The starting design is an 80-residue helical minibinder that rests its first and third helices against HlyU, a transcriptional activator from Pseudomonadota.

Target sequence: MEMINAIEALGALAQETRLEIFRTLVRAHSPNADEAGLPAGGLAEQLGVAAPTLSFHLKELTRAGLVSARRDGRSIIYTANLGGMRALADYLLEDCCQGACAPALEETGT

Starting binder sequence: MNDPFVEGKAKLLAILIEALDRRMAKKPFSEKEKKKALKRADRILNNSIKRTDKKYGDSDYGRGGKRLLRLVFLITKKLL

In silico complex, binder last:
């Protein structure tokens, strides 16, 4: 798996607004790439964040590999990189457990 | 590793990984499963914070460990 920089990714998520942006994009994720994501205007409206502030945070999330942008006509659509987030979680889990974390897990409802 | 916040972090990450796997498989947690996962995550966080305080007190190391633990918890909670 392509390695995202774990320090940069955690740092990007360690800010309340950026975490809410990422959560919003995760909720807007779709397996159909044409339907995935949100334009900046939609994010700004949902989160009550001024456009310049949002632009700054989206740049930080994109640089960290957690968000991608694509053009859809005249709009830029931002999507959550779920694979990147999964890779970050794997990296953090592997690093702290040395591969022996399964006994520490409680079963979920699955 | 015997650090309580490291153990708690690992347990929270396991929940997060399952939630992400479910979303990528088009089977996101139901609202009932989210509630159950959140209850478990809350329990893990509270227990890990308590044990970290007991082991490390109000040290810089303990505070750093709790800060990381809370960050992982918030990420897990938000992405359920």

The binder's first helix runs along the target from Leu82 to Cys96, making mostly nonpolar contacts and a salt bridge from binder Asp21 to target Arg86. Its third helix covers target residues between Leu13 and Val26 and also reaches Met85. All structures and binding effects described here are computed, and would need to be confirmed by experiment. Each variant makes one replacement in the current lead, meaning the best design so far, and is compared with it.

Q: Binder Leu13, in the first helix, sits against target Ala89, Leu92 and Leu93. Does Leu13Tyr help or hurt?

A: It is predicted to hurt, and leucine stays. The variant cannot be placed on the target with confidence, so its contacts are unknown. A larger ring with a polar hydroxyl plausibly suits this nonpolar patch less well.

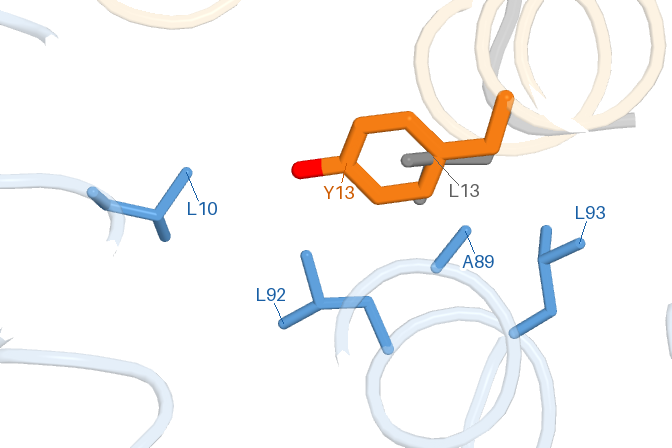
Leu13Tyr beside target Leu10, Ala89, Leu92 and Leu93, with the old side chain in gray, the new one in orange and target residues in blue. Here and below, any dashes link polar atoms that lie close in one sampled model; the text counts only contacts that most of the models share.

Q: Binder Lys26 lies in the loop after the first helix and leans on target Pro31. Would you estimate that Lys26Gly improves, impairs or maintains binding?

A: It likely improves binding greatly, and this variant becomes the current lead. Gly26 only grazes Pro31, so added contact does not explain the gain. Glycine may let the loop turn more easily, or it may help to remove a long, charged side chain from this spot.

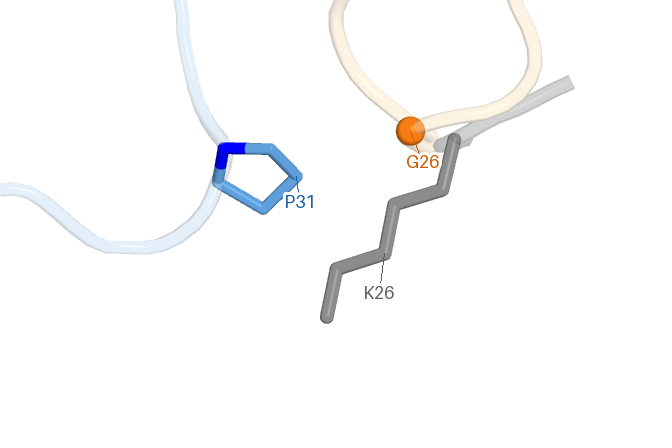
Lys26Gly next to target Pro31.

Q: Binder Leu20, in the first helix, meets target Met85 and Arg86. Is the Leu20Ile variant likely to gain or lose affinity?

A: Likely neither; predicted affinity holds, and the replacement is not kept. Ile20 meets the same residues, as suits a side chain of equal size and similar character. Elsewhere, gains such as a hydrogen bond from binder Lys9 to the backbone of target Leu92 may offset losses such as the contact of binder Met24 with target Arg86.

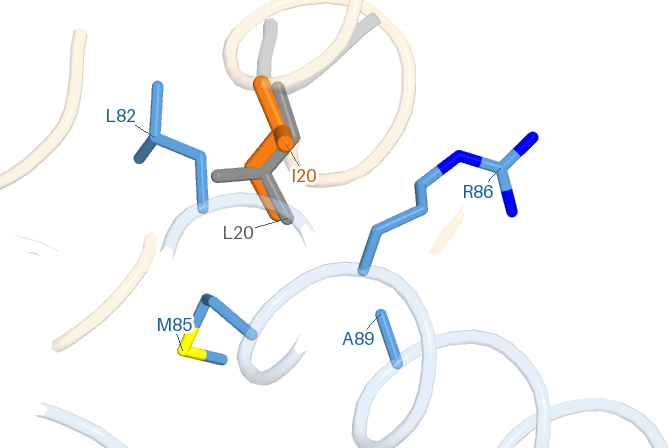
Leu20Ile among target Leu82, Met85, Arg86 and Ala89.

Q: Binder Lys78, near the end of the third helix, lies against target Leu19 and Arg23, forms a salt bridge with Glu20 and hydrogen-bonds to Arg23 through backbone. Does Lys78Trp leave binding better or worse than in the current lead?

A: Far worse, by prediction. Trp78 still touches target Arg23 but gives up Leu19 and both polar links, and binder Leu79 loses target Arg23. The rigid indole is probably too bulky to settle here.

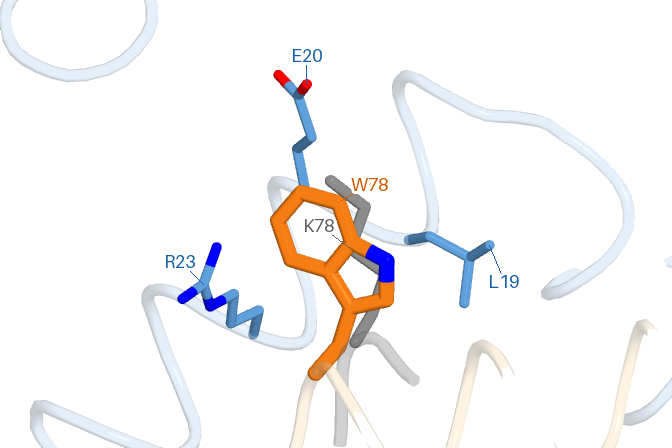
Lys78Trp with target Leu19, Glu20 and Arg23.

Q: Binder Leu16, in the first helix, only brushes target Met85 and Ala89. Does Leu16Phe reduce the binder's affinity?

A: Yes, computed affinity falls steeply. Phe16 does make fuller contact with both residues, and some new contacts form elsewhere, but binder Asp21 and Met24 stop packing against target Arg86, and binder Lys9 leaves target Cys96. The ring may act as a wedge that changes how the whole helix sits.

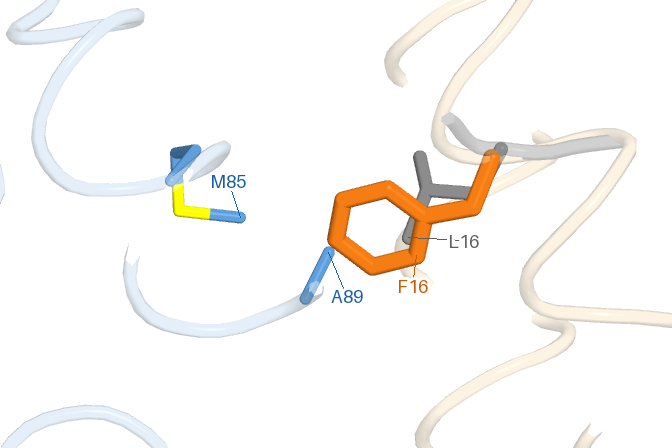
Leu16Phe opposite target Met85 and Ala89.

Q: The binder's own Arg23, late in the first helix, rests on target Val26. Would Arg23Tyr hurt how this binder sticks to the target?

A: Yes, it is predicted to hurt badly. Tyr23 still rests on Val26, while binder Lys34 comes near the like-charged target Arg27. These contacts hardly account for so large a loss, though a flexible arginine may fit here more easily than a stiff ring.

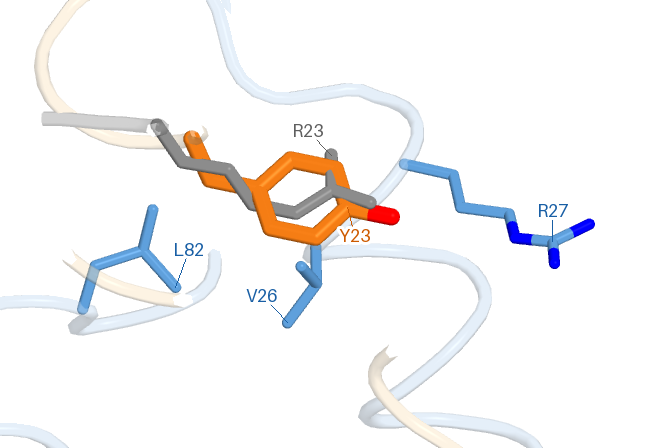
Binder Arg23Tyr near target Val26, Arg27 and Leu82.

Q: Binder Leu79, at the end of the third helix, nestles among target Phe22, Arg23, Val26 and Met85. Does Leu79Phe help or hurt?

A: It is expected to hurt a great deal. No reliable bound arrangement emerges, so there are no new contacts to read. One inference is that this hollow accepts leucine's compact, branched shape better than a broad, flat ring.

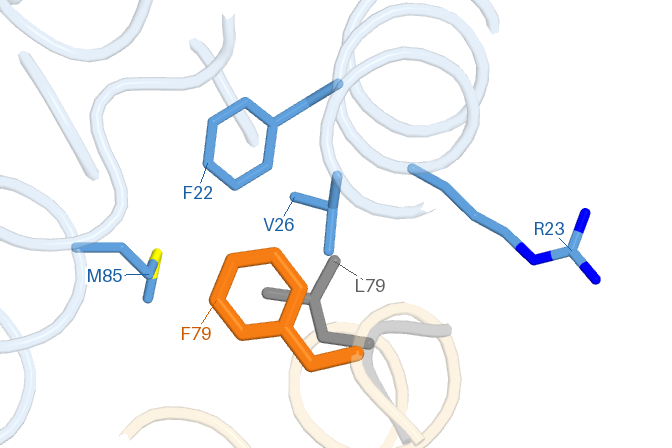
Leu79Phe, with the variant laid onto the earlier design's pose, among target Phe22, Arg23, Val26 and Met85.

Q: Binder Arg40, in the second helix, scarcely reaches target Leu105. Do you expect Arg40His to improve, impair or maintain binding?

A: It likely maintains binding, and the current lead is unchanged. His40 has no lasting contact with the target, so the position seems peripheral. Binder Lys34 again approaches target Arg27, which suggests that this pairing of like charges costs little by itself.

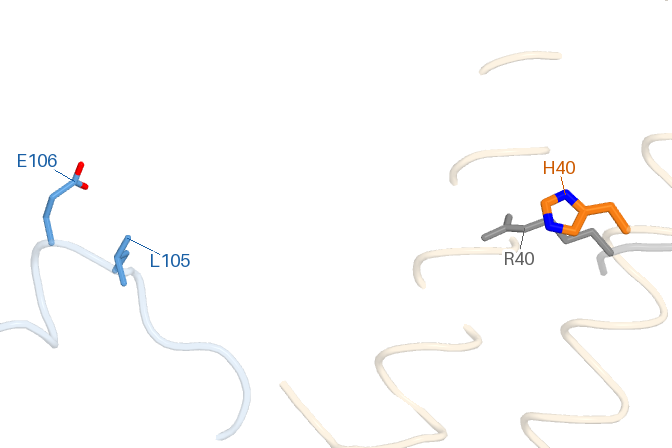
Arg40His with target Leu105 and Glu106.

Q: Binder Lys78 still engages target Leu19, Glu20 and Arg23. Is the Lys78Gly variant likely to gain or lose affinity?

A: It is likely to lose affinity. Gly78 only skims target Arg23 and Val26, and neighboring binder Leu79 loses target Phe22 and Arg23. Binder Leu16 and Ile75 gain target Met85, and binder Leu20 gains target Leu82, but apparently this is not enough. Glycine offers no side chain for packing and may fray the end of the helix.

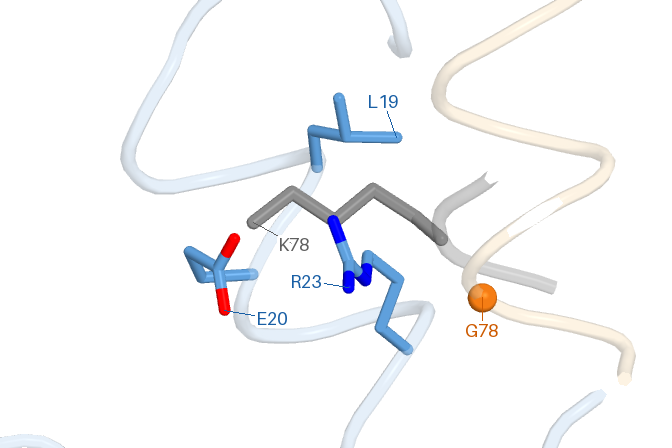
Lys78Gly beside target Leu19, Glu20 and Arg23.

Q: Binder Val6, early in the first helix, touches target Cys96. Does Val6Ile leave binding better or worse than in the current lead?

A: Neither; modelled binding looks about equal, so valine stays. Ile6 touches the same cysteine. Both side chains are nonpolar and branch next to the backbone, and the extra carbon seems to find nothing more to do.

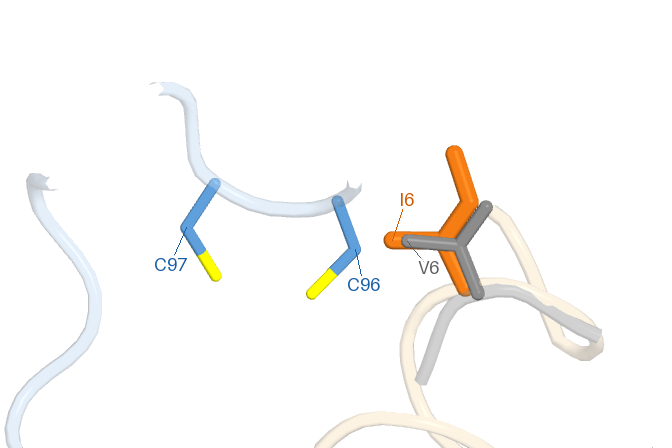
Val6Ile near target Cys96 and Cys97.

Q: The long side chain of binder Lys78 lies along target Leu19 and Arg23 and pairs with Glu20. Does Lys78Ala reduce the binder's affinity?

A: No, predicted affinity increases, and Ala78 joins Gly26 in the current lead. Alanine keeps only the packing against target Arg23. Binder Leu16, Leu20 and Leu68 gain target Met85, Leu82 and Leu10 respectively, while binder Met24 loses target Arg86 and binder Leu79 loses target Arg23 and Met85.

The salt bridge thus appears dispensable. Alanine probably supports the helix as glycine cannot, avoids tryptophan's bulk, and removes a positive charge from beside target Arg23.

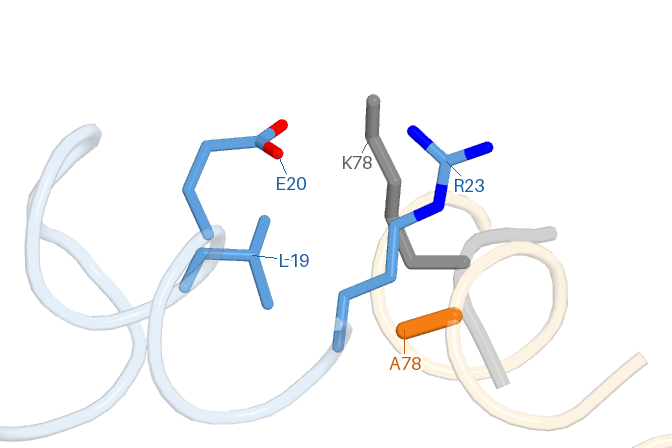
Lys78Ala facing target Leu19, Glu20 and Arg23.

Q: Binder Leu20 now contacts target Leu82 as well as Met85 and Arg86. In this setting, would Leu20Ile hurt how the binder sticks?

A: No, it likely has no real effect, and leucine is retained. Ile20 holds Met85 and Arg86 but lets go of Leu82, while binder Leu16 shifts from target Met85 to Ala89. The position seems to accept either branching pattern in both backgrounds.

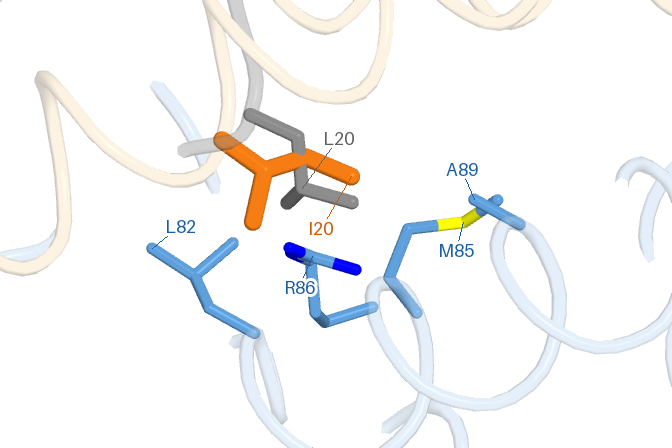
Leu20Ile with target Leu82, Met85, Arg86 and Ala89.

Q: In the current lead, binder Leu79 leans only on target Val26. Does Leu79Met help or hurt?

A: The prediction is that it hurts. Met79 reaches target Phe22 as well as Val26, and binder Arg23 gains a hydrogen bond to the backbone of that valine. Further back on the third helix, however, binder Leu68 and Leu71 lose target Leu10 and Leu13 respectively. The longer side chain may shift the helix, and its flexibility may make it costlier to hold still.

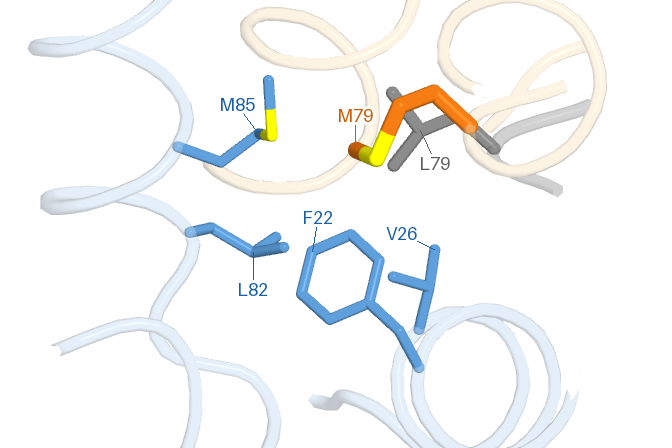
Leu79Met among target Phe22, Val26, Leu82 and Met85.

Q: Binder Asp60, early in the third helix, makes no persistent contact with the target. Would you estimate that Asp60Lys improves, impairs or maintains binding?

A: It likely maintains binding and is not carried forward. Lys60 finds no regular partner either, which is presumably why even a reversal of charge matters so little.

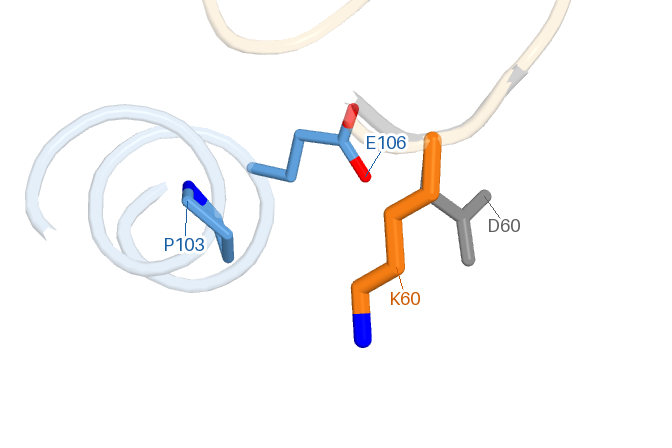
Asp60Lys, with the old binder laid onto the new pose, shown with target Pro103 and Glu106.

Q: Binder Leu79 rests on target Val26 and now has the small Ala78 as its neighbor. In this background, is the Leu79Phe variant likely to gain or lose affinity?

A: It is likely to lose a great deal. Phe79 touches target Phe22, Val26, Leu82 and Met85, but binder Leu16 and Leu20 lose their hold on Met85 and Leu82 respectively. The ring seems to intrude on surface that the first helix was using. Touching more of the target need not mean fitting it better.

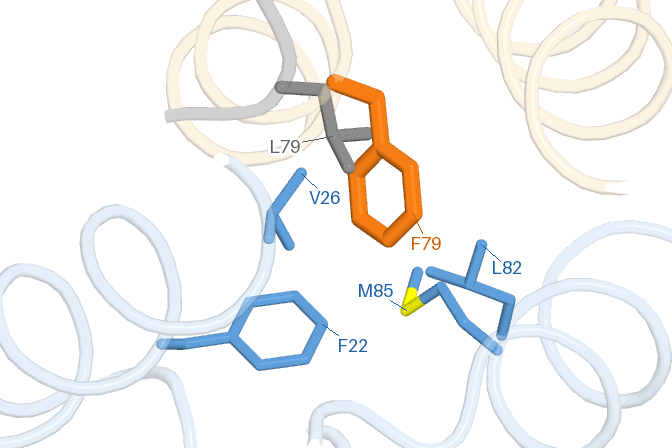
Leu79Phe with target Phe22, Val26, Leu82 and Met85.

Q: Binder Met24, at the end of the first helix, lies against target Leu82. Does Met24Tyr leave binding better or worse than in the current lead?

A: Worse, as modelled. Tyr24 makes only glancing contact with target His29 and Leu82. Binder Ala78 and Leu79 pick up target Leu19 and Met85, but binder Leu16, Leu20 and Leu68 all lose packing. Methionine can probably bend to this surface in a way the ring cannot.

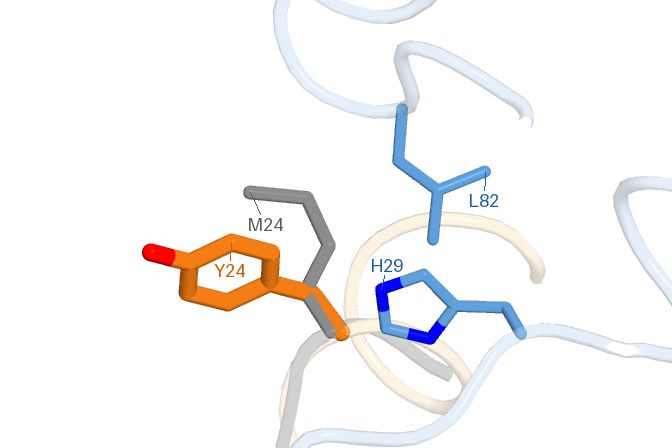
Met24Tyr near target His29 and Leu82.

Q: Binder Ala78 sets its methyl group against target Arg23. Does Ala78Tyr reduce the binder's affinity?

A: Yes, computed affinity decreases, and alanine stays. Tyr78 spreads over target Leu19, Glu20 and Arg23 and restores the backbone hydrogen bond to Arg23. Yet the contacts that binder Leu16, Leu20 and Leu68 gained with alanine all disappear. As with tryptophan, a large ring here may keep the binder from seating well.

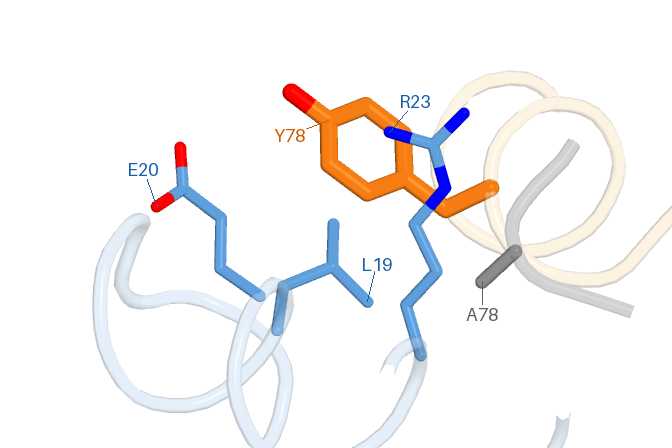
Ala78Tyr beside target Leu19, Glu20 and Arg23.

The best design overall carries Lys26Gly and Lys78Ala. It is predicted to bind far better than the starting design, and its interface is modelled with confidence.

Final binder sequence: MNDPFVEGKAKLLAILIEALDRRMAGKPFSEKEKKKALKRADRILNNSIKRTDKKYGDSDYGRGGKRLLRLVFLITKALL

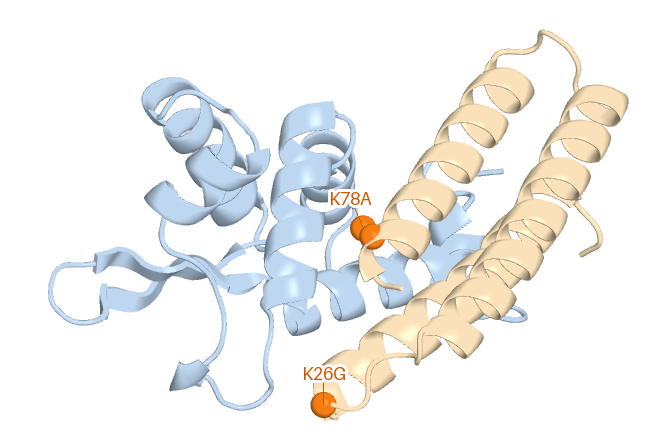
The whole final complex, with the target in pale blue, the binder in pale orange and the side chains that differ from the start as orange spheres.

The predictions favor a binder that meets HlyU with two helices lined with mostly aliphatic side chains. On the first, binder Val6, Leu13, Leu16, Ile17, Leu20 and Met24 cover target Leu82, Met85, Arg86, Ala89, Leu92, Leu93 and Cys96. Salt bridges flank this strip, from binder Lys9 to target Asp95 and from binder Asp21 to target Arg86. On the third helix, binder Leu68, Leu71, Leu74 and Ile75 cover target Leu10, Leu13, Ala14, Leu19 and Met85, although no variant tests these positions or those two bridges directly. Binder Arg23 and Leu79 share target Val26.

Within the binder, the predictions prefer glycine at loop position 26, a small, helix-friendly alanine at 78, leucine at 79, and the flexible arginine and methionine at 23 and 24. Isoleucine is tolerated at 6 and 20, and the replacements at the outlying positions 40 and 60 make little difference. The predictions disfavor glycine at 78, methionine at 79, and each large aromatic side chain tried at 13, 16, 23, 24, 78 and 79, even where the ring adds contacts of its own.